# Side-chain swaps in a minibinder for sigma-70 region 2

The target is sigma-70 region 2 from Eubacteriales.

Target sequence: MEDILSVPQTYTEYELEEITPIINKWLLTLSKKEQALFILRYWQGESVKSIAKQWNTSSNKLSGKLFRLRNNLKQALEKEGIFL

Starting binder: MSDEDERDERLIRLIERLAEVGEENGQPKAITALIGMLVDIRGNPSPRVRRARRRAKRKLAEQ

Co-folded model of the target and the binder:
């Protein structure tokens, strides 16, 4: 009986070392505007409202873009065996 | 334990391990960003996940 060994994957050091390269490679597939949005949101910590004001657009549009980008990143991670 | 509780535990362990890596490698800003991305991808963080994120952010800020 090896069902315990087949239990869904846990986060390990190997997954940690795999996540960063996947995210960096994924970022390079984005347009420059998409990269800027993601960097402002996560590295600079700007709110969606603040970015929307800076870019003269609606918060709803940016939230939608971010949602699609996050789902796209989630899929990239899943293709590499990383499930969140 | 529920499936959601198991997913929370896995995410919390990942957040904690990332905070350790960020301290060890001297990359607190990049790792803080990574933690935020992972929590947002999962979505709707429980109080336990939110606490783990705050602890990690504090730990990384001490560097």
């Amino acid at each position: 009986m090896e069902d315990i060994l087949s239990v869904p994957q846990t986060y390990t050091e190997y997954e940690l070392e795999e996540i960063t390269p996947i995210i960096n490679k994924w970022l390079l597939t984005l347009s420059k505007k998409e990269q800027a949005l993601f960097i402002l949101r996560y590295w600079q910590g700007e709110s969606v409202k603040s970015i929307a004001k800076q870019w003269n657009t609606s918060s709803n549009k940016l939230s939608g873009k971010l949602f699609r980008l996050r789902n796209n990143l989630k899929q990239a991670l899943e293709k590499e065996g990383i499930f969140l | 334990m529920s499936d959601e509780d198991e997913r929370d535990e896995r995410l919390i362990r990942l957040i904690e391990r990332l905070a350790e890596v960020g301290e060890e490698n001297g990359q607190p800003k990049a790792i803080t960003a990574l933690i935020g991305m992972l929590v947002d991808i999962r979505g709707n963080p429980s109080p336990r996940v939110r606490r783990a994120r705050r602890r990690a952010k504090r730990k990384l800020a001490e560097q």

All structures and binding effects here are computed, and only experiments could confirm them.

## Trial 1: R17T

R17, on the binder's first helix, forms a salt bridge with target E13 and rests against L16. With R17T, predicted binding is essentially unchanged. Threonine gives up the salt bridge but touches target T12 and L16, so the charge pair seems dispensable. The starting design stays.

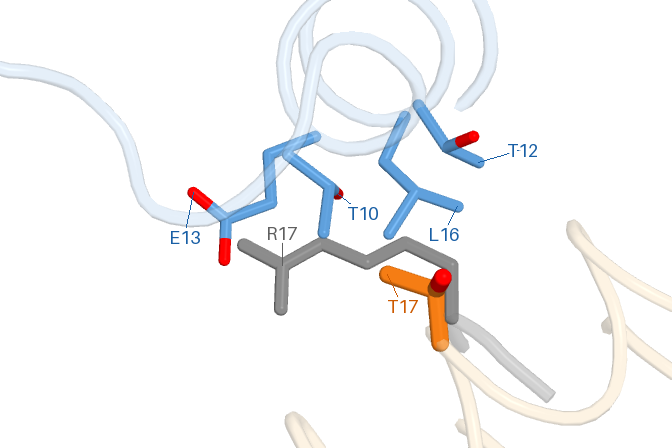
R17T near target T12, E13 and L16, with the old side chain gray, the new one orange and target residues blue. In every panel, a dashed line is a polar contact in that particular model; the description keeps to bonds found in a majority of the models.

## Trial 2: R13K and L38H

Binder R13, on helix 1, has no lasting contact with the target, while L38, on helix 2, leans on target L84. Together, R13K and L38H rank lower and are dropped. The model cannot place this binder reliably. A polar histidine may suit the leucine neighbor poorly, but neither swap is tested alone.

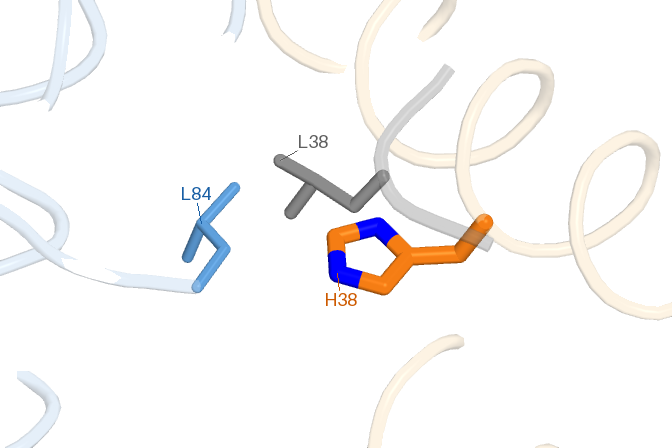
L38H beside target L84.

## Trial 3: G36T

G36, on binder helix 2, only grazes target Y42. G36T improves predicted binding and becomes the best design so far. Threonine lies against the tyrosine, probably supplying surface that glycine lacks. Nearby, binder M37 gains contact with target L73, while A33 loses Y42.

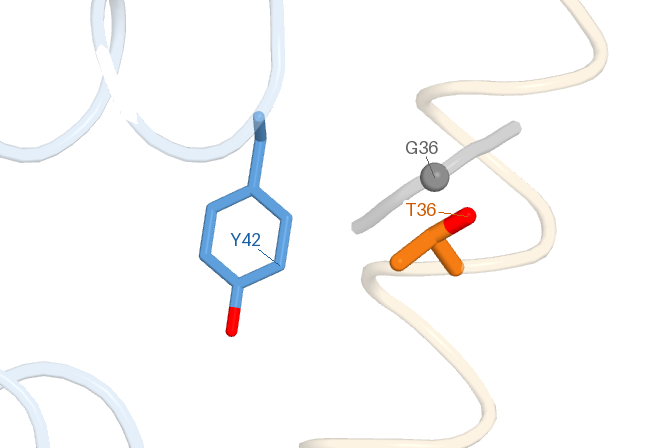
G36T beside target Y42.

## Trial 4: L11F and N25T

Neither L11 nor N25, both on binder helix 1, touches the target consistently. Combining L11F with N25T is predicted to stabilize the complex, and both are carried forward. F11 reaches target L84, T25 still makes no regular contact, and binder M37 loses L73. The new hydrophobic contact is a plausible explanation, though the credit belongs to the pair.

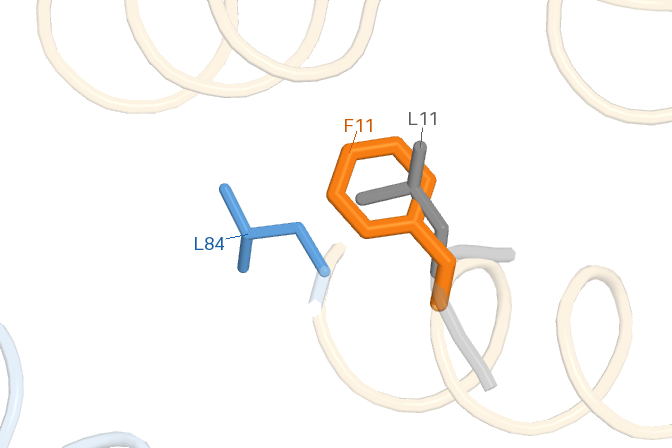
L11F beside target L84.

## Trial 5: L34D

In the best design so far, L34 on binder helix 2 just brushes target T20 and I23. L34D sharply reduces predicted binding and is discarded. No dependable bound arrangement emerges. Even a lightly touching leucine may occupy a sheltered space, where a charged aspartate would lose water without finding a partner.

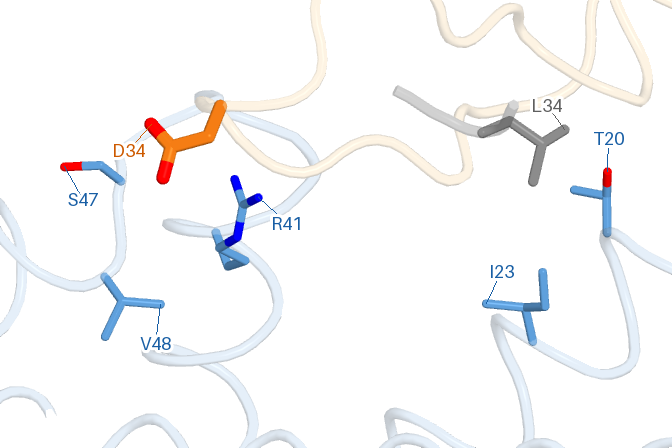
L34D, overlaid on the earlier design's pose, near target T20, I23, R41, S47 and V48.

## Trial 6: D40Q

D40, on binder helix 2, sits against target Y42 and hydrogen-bonds to it. D40Q ranks lower, so aspartate stays. The longer glutamine contacts and hydrogen-bonds to target R70 instead. Binder T36 also loses Y42, while M37 regains L73. The new bond apparently does not replace what aspartate provides.

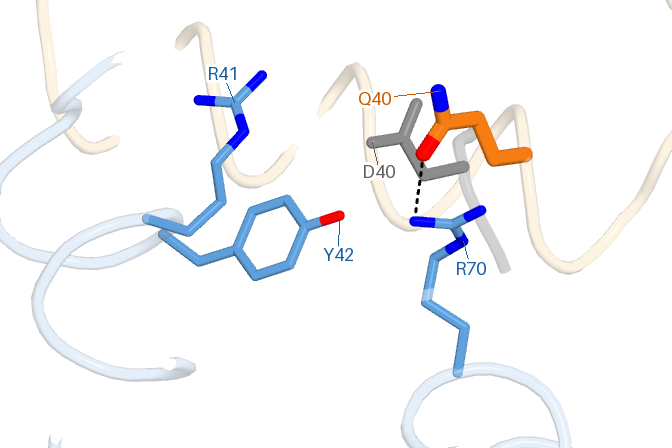
D40Q among target R41, Y42 and R70.

## Trial 7: I41V

Binder I41, on helix 2, nestles among target R70, L73, K74 and L84. Predicted binding improves with I41V, giving a new best design so far. Valine keeps all these neighbors with one carbon fewer, and binder R10 now rests against target Y14. The smaller side chain may let the binder settle more comfortably.

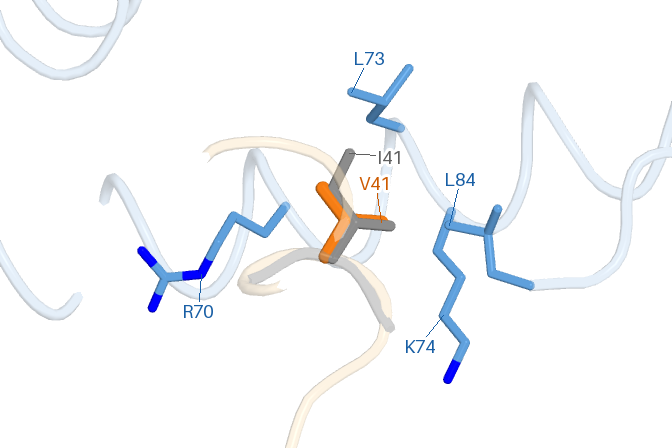
I41V among target R70, L73, K74 and L84.

## Trial 8: F11S and D40Y

Binder F11 touches target L84, and D40 holds its hydrogen bond to target Y42. F11S with D40Y is predicted to destabilize the complex greatly, and neither is kept. Serine falls short of L84, and tyrosine touches Y42 without the bond. Binder T36 also loses Y42, and V41 loses R70. Either swap, or both, could be responsible.

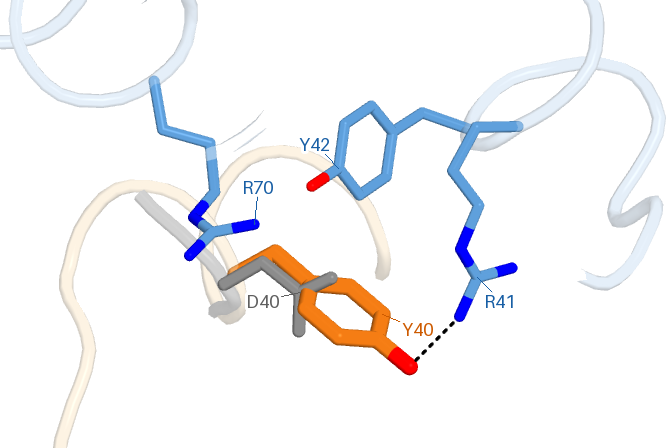
D40Y among target R41, Y42 and R70.

## Trial 9: K29E

K29, on binder helix 2, has no regular partner on the target. Reversing its charge with K29E leaves predicted binding about the same, and the swap is not adopted. Glutamate finds no partner either, which probably explains the tolerance.

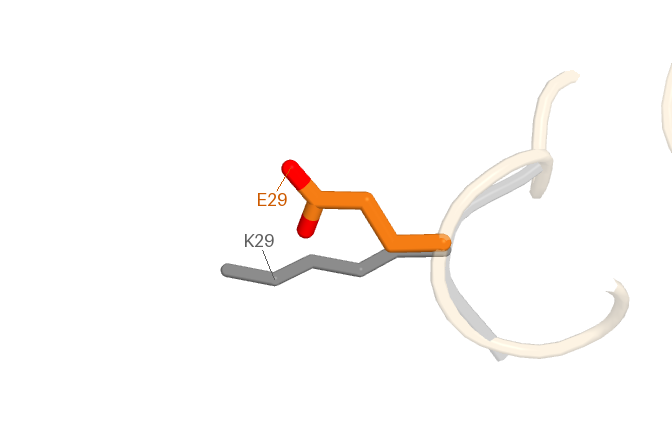
K29E, with no target residue close enough to draw.

## Trial 10: R53L

R53 lies on the binder's third helix, clear of the target. R53L ranks about level with the best design so far, which stays. Leucine is also out of contact. Binder T36 loses its hold on target Y42 at no evident cost, a reminder that individual contacts can shift without changing the outcome.

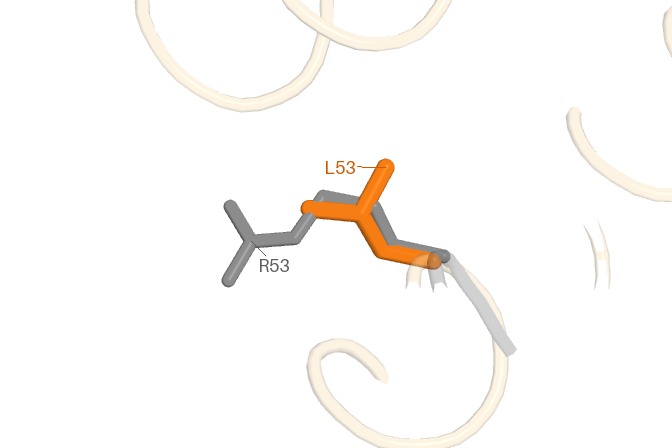
R53L, with no target residue near enough to show.

## Trial 11: L18R and D40N

L18, on binder helix 1, meets target L16, while D40 bonds to target Y42. Predicted binding falls steeply with L18R and D40N, and the pair is dropped. The binder's placement becomes uncertain. Arginine brings charge to a hydrophobic contact and asparagine removes the charge at position 40, so either change could matter.

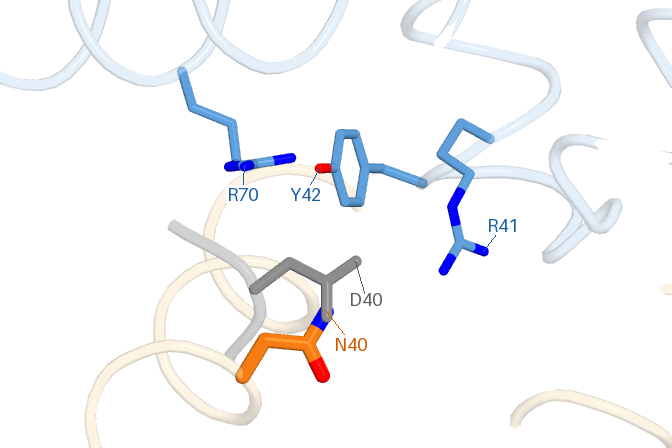
D40N near target R41, Y42 and R70.

## Trial 12: L34F and V41T

Binder L34 lightly touches target T20 and I23, and V41 sits among R70, L73, K74 and L84. The variant with L34F and V41T ranks far lower and is set aside. F34 presses against I23, while T41 keeps its neighbors except R70. On helix 1, binder R10 and L14 lose packing with target Y14, and L14 replaces V21 against L16. The bulky ring may displace the binder, or the hydroxyl may suit its greasy surroundings poorly; this trial cannot separate the two.

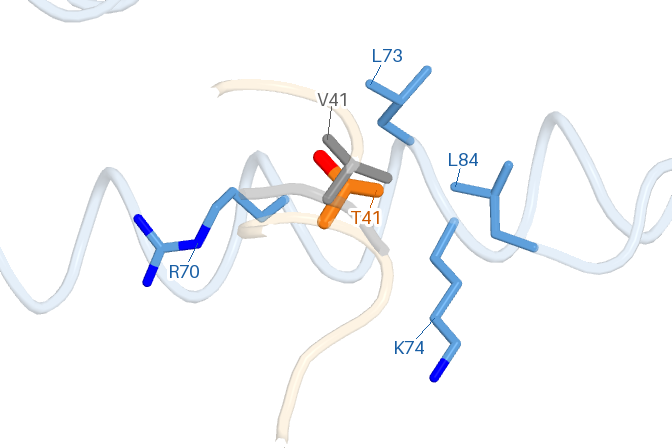
V41T among target R70, L73, K74 and L84.

## Trial 13: D40M

D40M replaces the binder aspartate bonded to target Y42 with a flexible, nonpolar side chain. Predicted binding is greatly reduced, and D40 remains. Methionine touches Y42 without bonding to it. Farther off, binder R7 loses its hydrogen bond to target L84, and R10 and L14 no longer lie against Y14. Every replacement tried at position 40 removes the negative charge, which suggests that the carboxylate matters, both for Y42 and perhaps for nearby target R41 and R70.

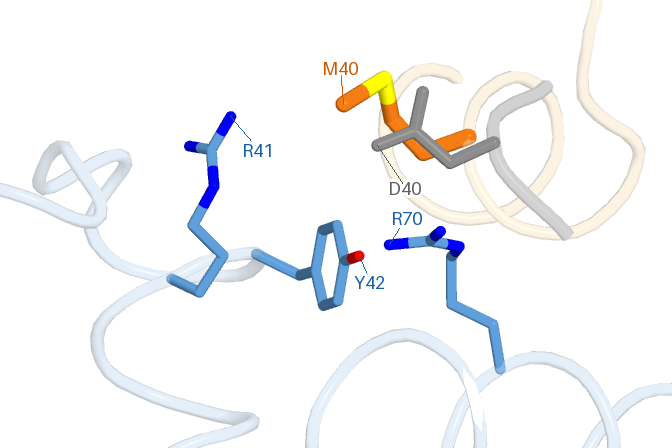
D40M among target R41, Y42 and R70.

## Trial 14: R7E

R7, on binder helix 1, touches target L84 and hydrogen-bonds to its backbone. R7E makes no appreciable difference to predicted binding and is not carried forward. Glutamate leaves L84, while binder L38 comes back into contact with it. Either that compensates, or the arginine contributes little.

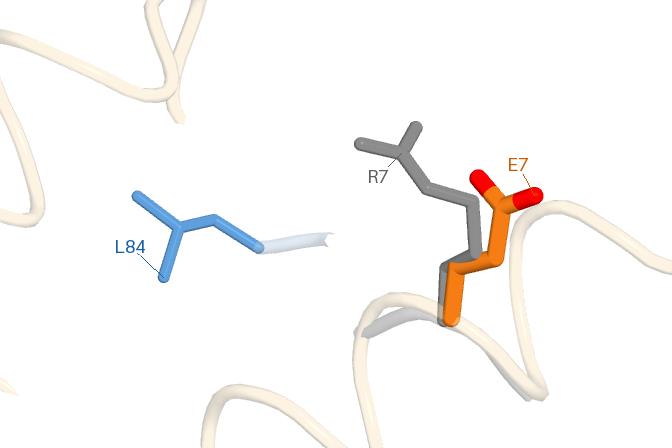
R7E near target L84.

## Trial 15: R10F

R10, on binder helix 1, lies along target Y14 and hydrogen-bonds to both Y14 and the backbone of F83. R10F is predicted to destabilize the complex, so arginine stays. Phenylalanine makes no lasting contact. It probably lacks the reach and the hydrogen-bond donors needed to bridge these target loops.

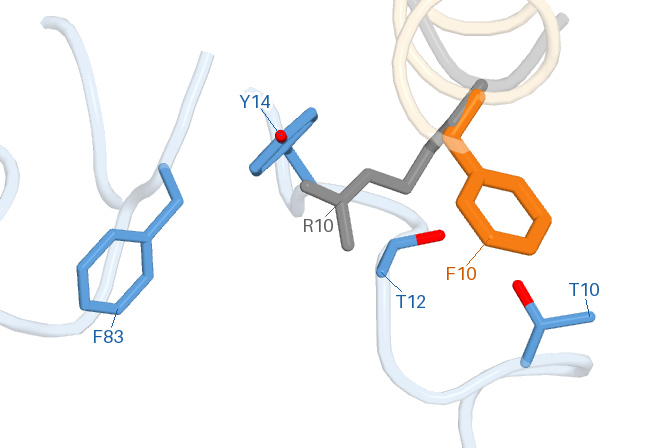
R10F near target T10, T12, Y14 and F83.

## Trial 16: R7V and A33I

Binder R7 bonds to the backbone of target L84, and A33, on helix 2, touches target W43. With R7V and A33I, the ranking hardly moves, and neither is adopted. Valine only skims L84, while isoleucine keeps the W43 contact. Binder L38 gains L84, but R10 and L14 lose packing with Y14, and T36 with Y42. These positions seem tolerant, though opposing effects could be cancelling.

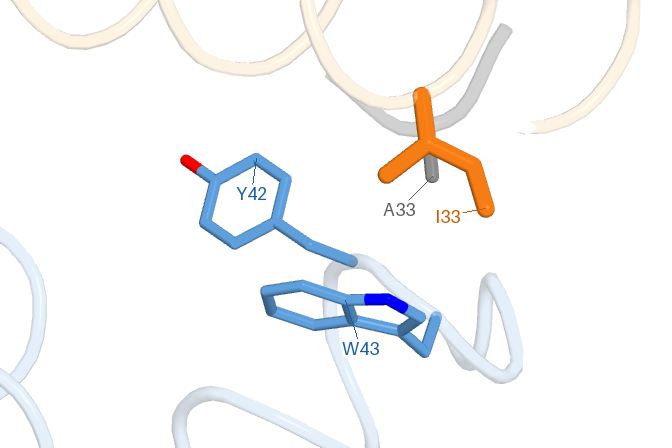
A33I beside target Y42 and W43.

## Trial 17: R42E

Binder R42, on helix 2, rests against target L84. R42E reduces predicted binding and is dropped. Glutamate keeps that contact and adds a backbone hydrogen bond with target K74. However, binder R7 loses its bond to L84, and R10 its packing with Y14. Other trials tolerate those losses, so the charge reversal itself may be the problem.

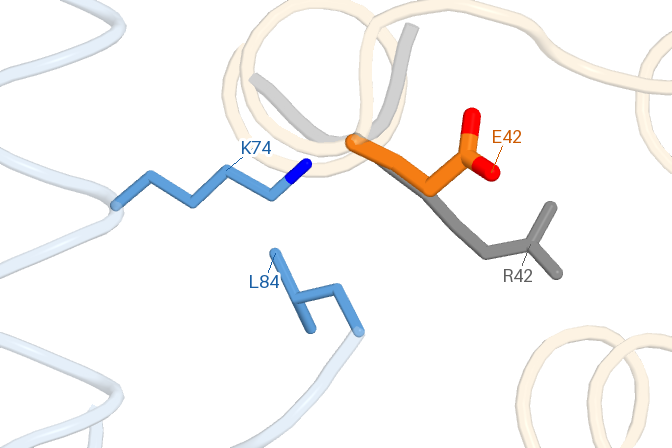
R42E near target K74 and L84.

## Trial 18: F11Y

Binder F11 lies against target L84, and F11Y adds a hydroxyl to its ring. The variant ranks far lower, so phenylalanine stays. Tyrosine still touches L84, and binder R10 loses its packing with target Y14. The contacts do not explain so large a drop, though burying an unpaired hydroxyl is one possibility.

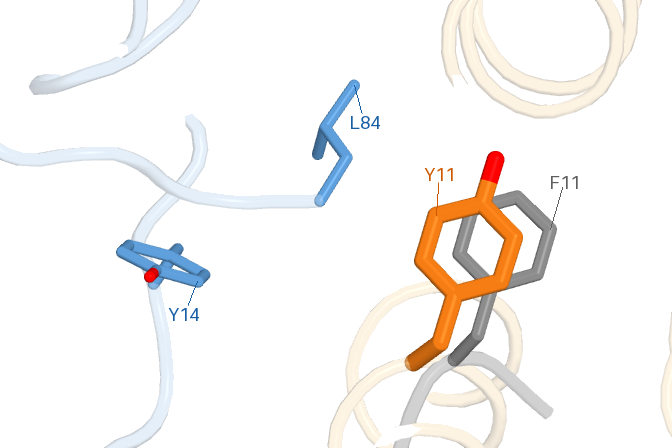
F11Y near target Y14 and L84.

## Trial 19: M37L

M37, on binder helix 2, fits among target I23, F38, Y42 and W43. Predicted binding holds steady with M37L, and methionine is retained. Leucine keeps these neighbors and adds L73, suggesting that either hydrophobic side chain fills the site adequately.

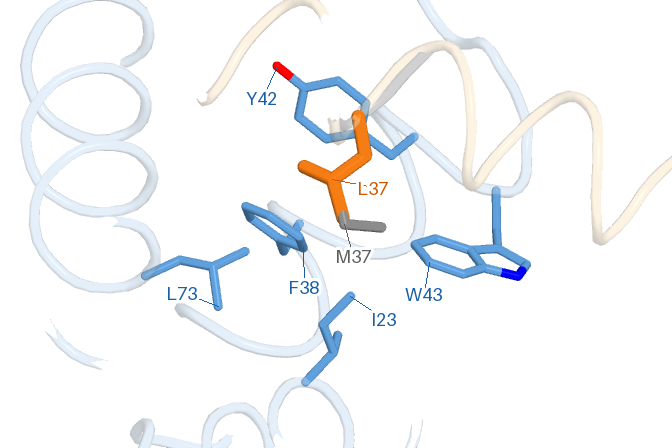
M37L among target I23, F38, Y42, W43 and L73.

## What this target wants

The best design overall comes from trial 7 and carries L11F, N25T, G36T and I41V. It ranks far above the starting binder, and its interface is predicted with confidence.

Final binder: MSDEDERDERFIRLIERLAEVGEETGQPKAITALITMLVDVRGNPSPRVRRARRRAKRKLAEQ

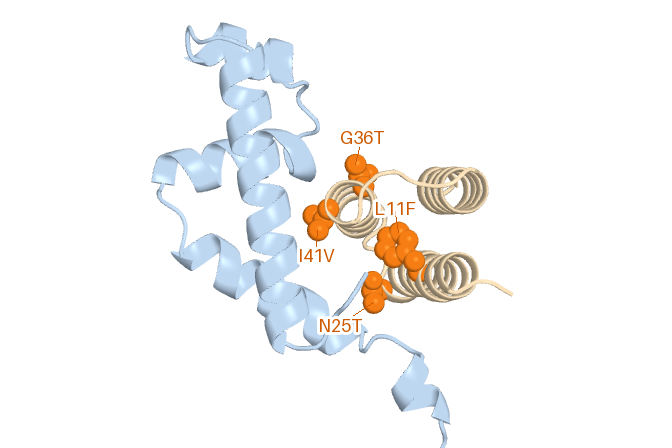
The final complex, with the target pale blue, the binder pale orange and side chains that differ from the start as orange spheres.

On binder helix 2, the predictions favor methionine or leucine at 37 for the hydrophobic patch around target F38, Y42 and W43, and valine at 41 against L73 and L84. Target Y42 is best served by threonine rather than glycine at 36, and by a hydrogen-bonding aspartate at 40. Arginine is preferred to glutamate at 42.

On helix 1, they favor arginine at 10 to bridge target Y14 and F83, and phenylalanine at 11 against L84. Binder L14, L18 and V21 provide hydrophobic cover for target Y14, I19 and L16. Binder positions 7, 17, 29 and 53 tolerate the swaps tried.

The predictions argue against aspartate at 34, tyrosine at 11 and replacing D40 or R10. Polar or charged side chains at 18, 38 and 41 are also suspect, although each was tried only alongside another swap.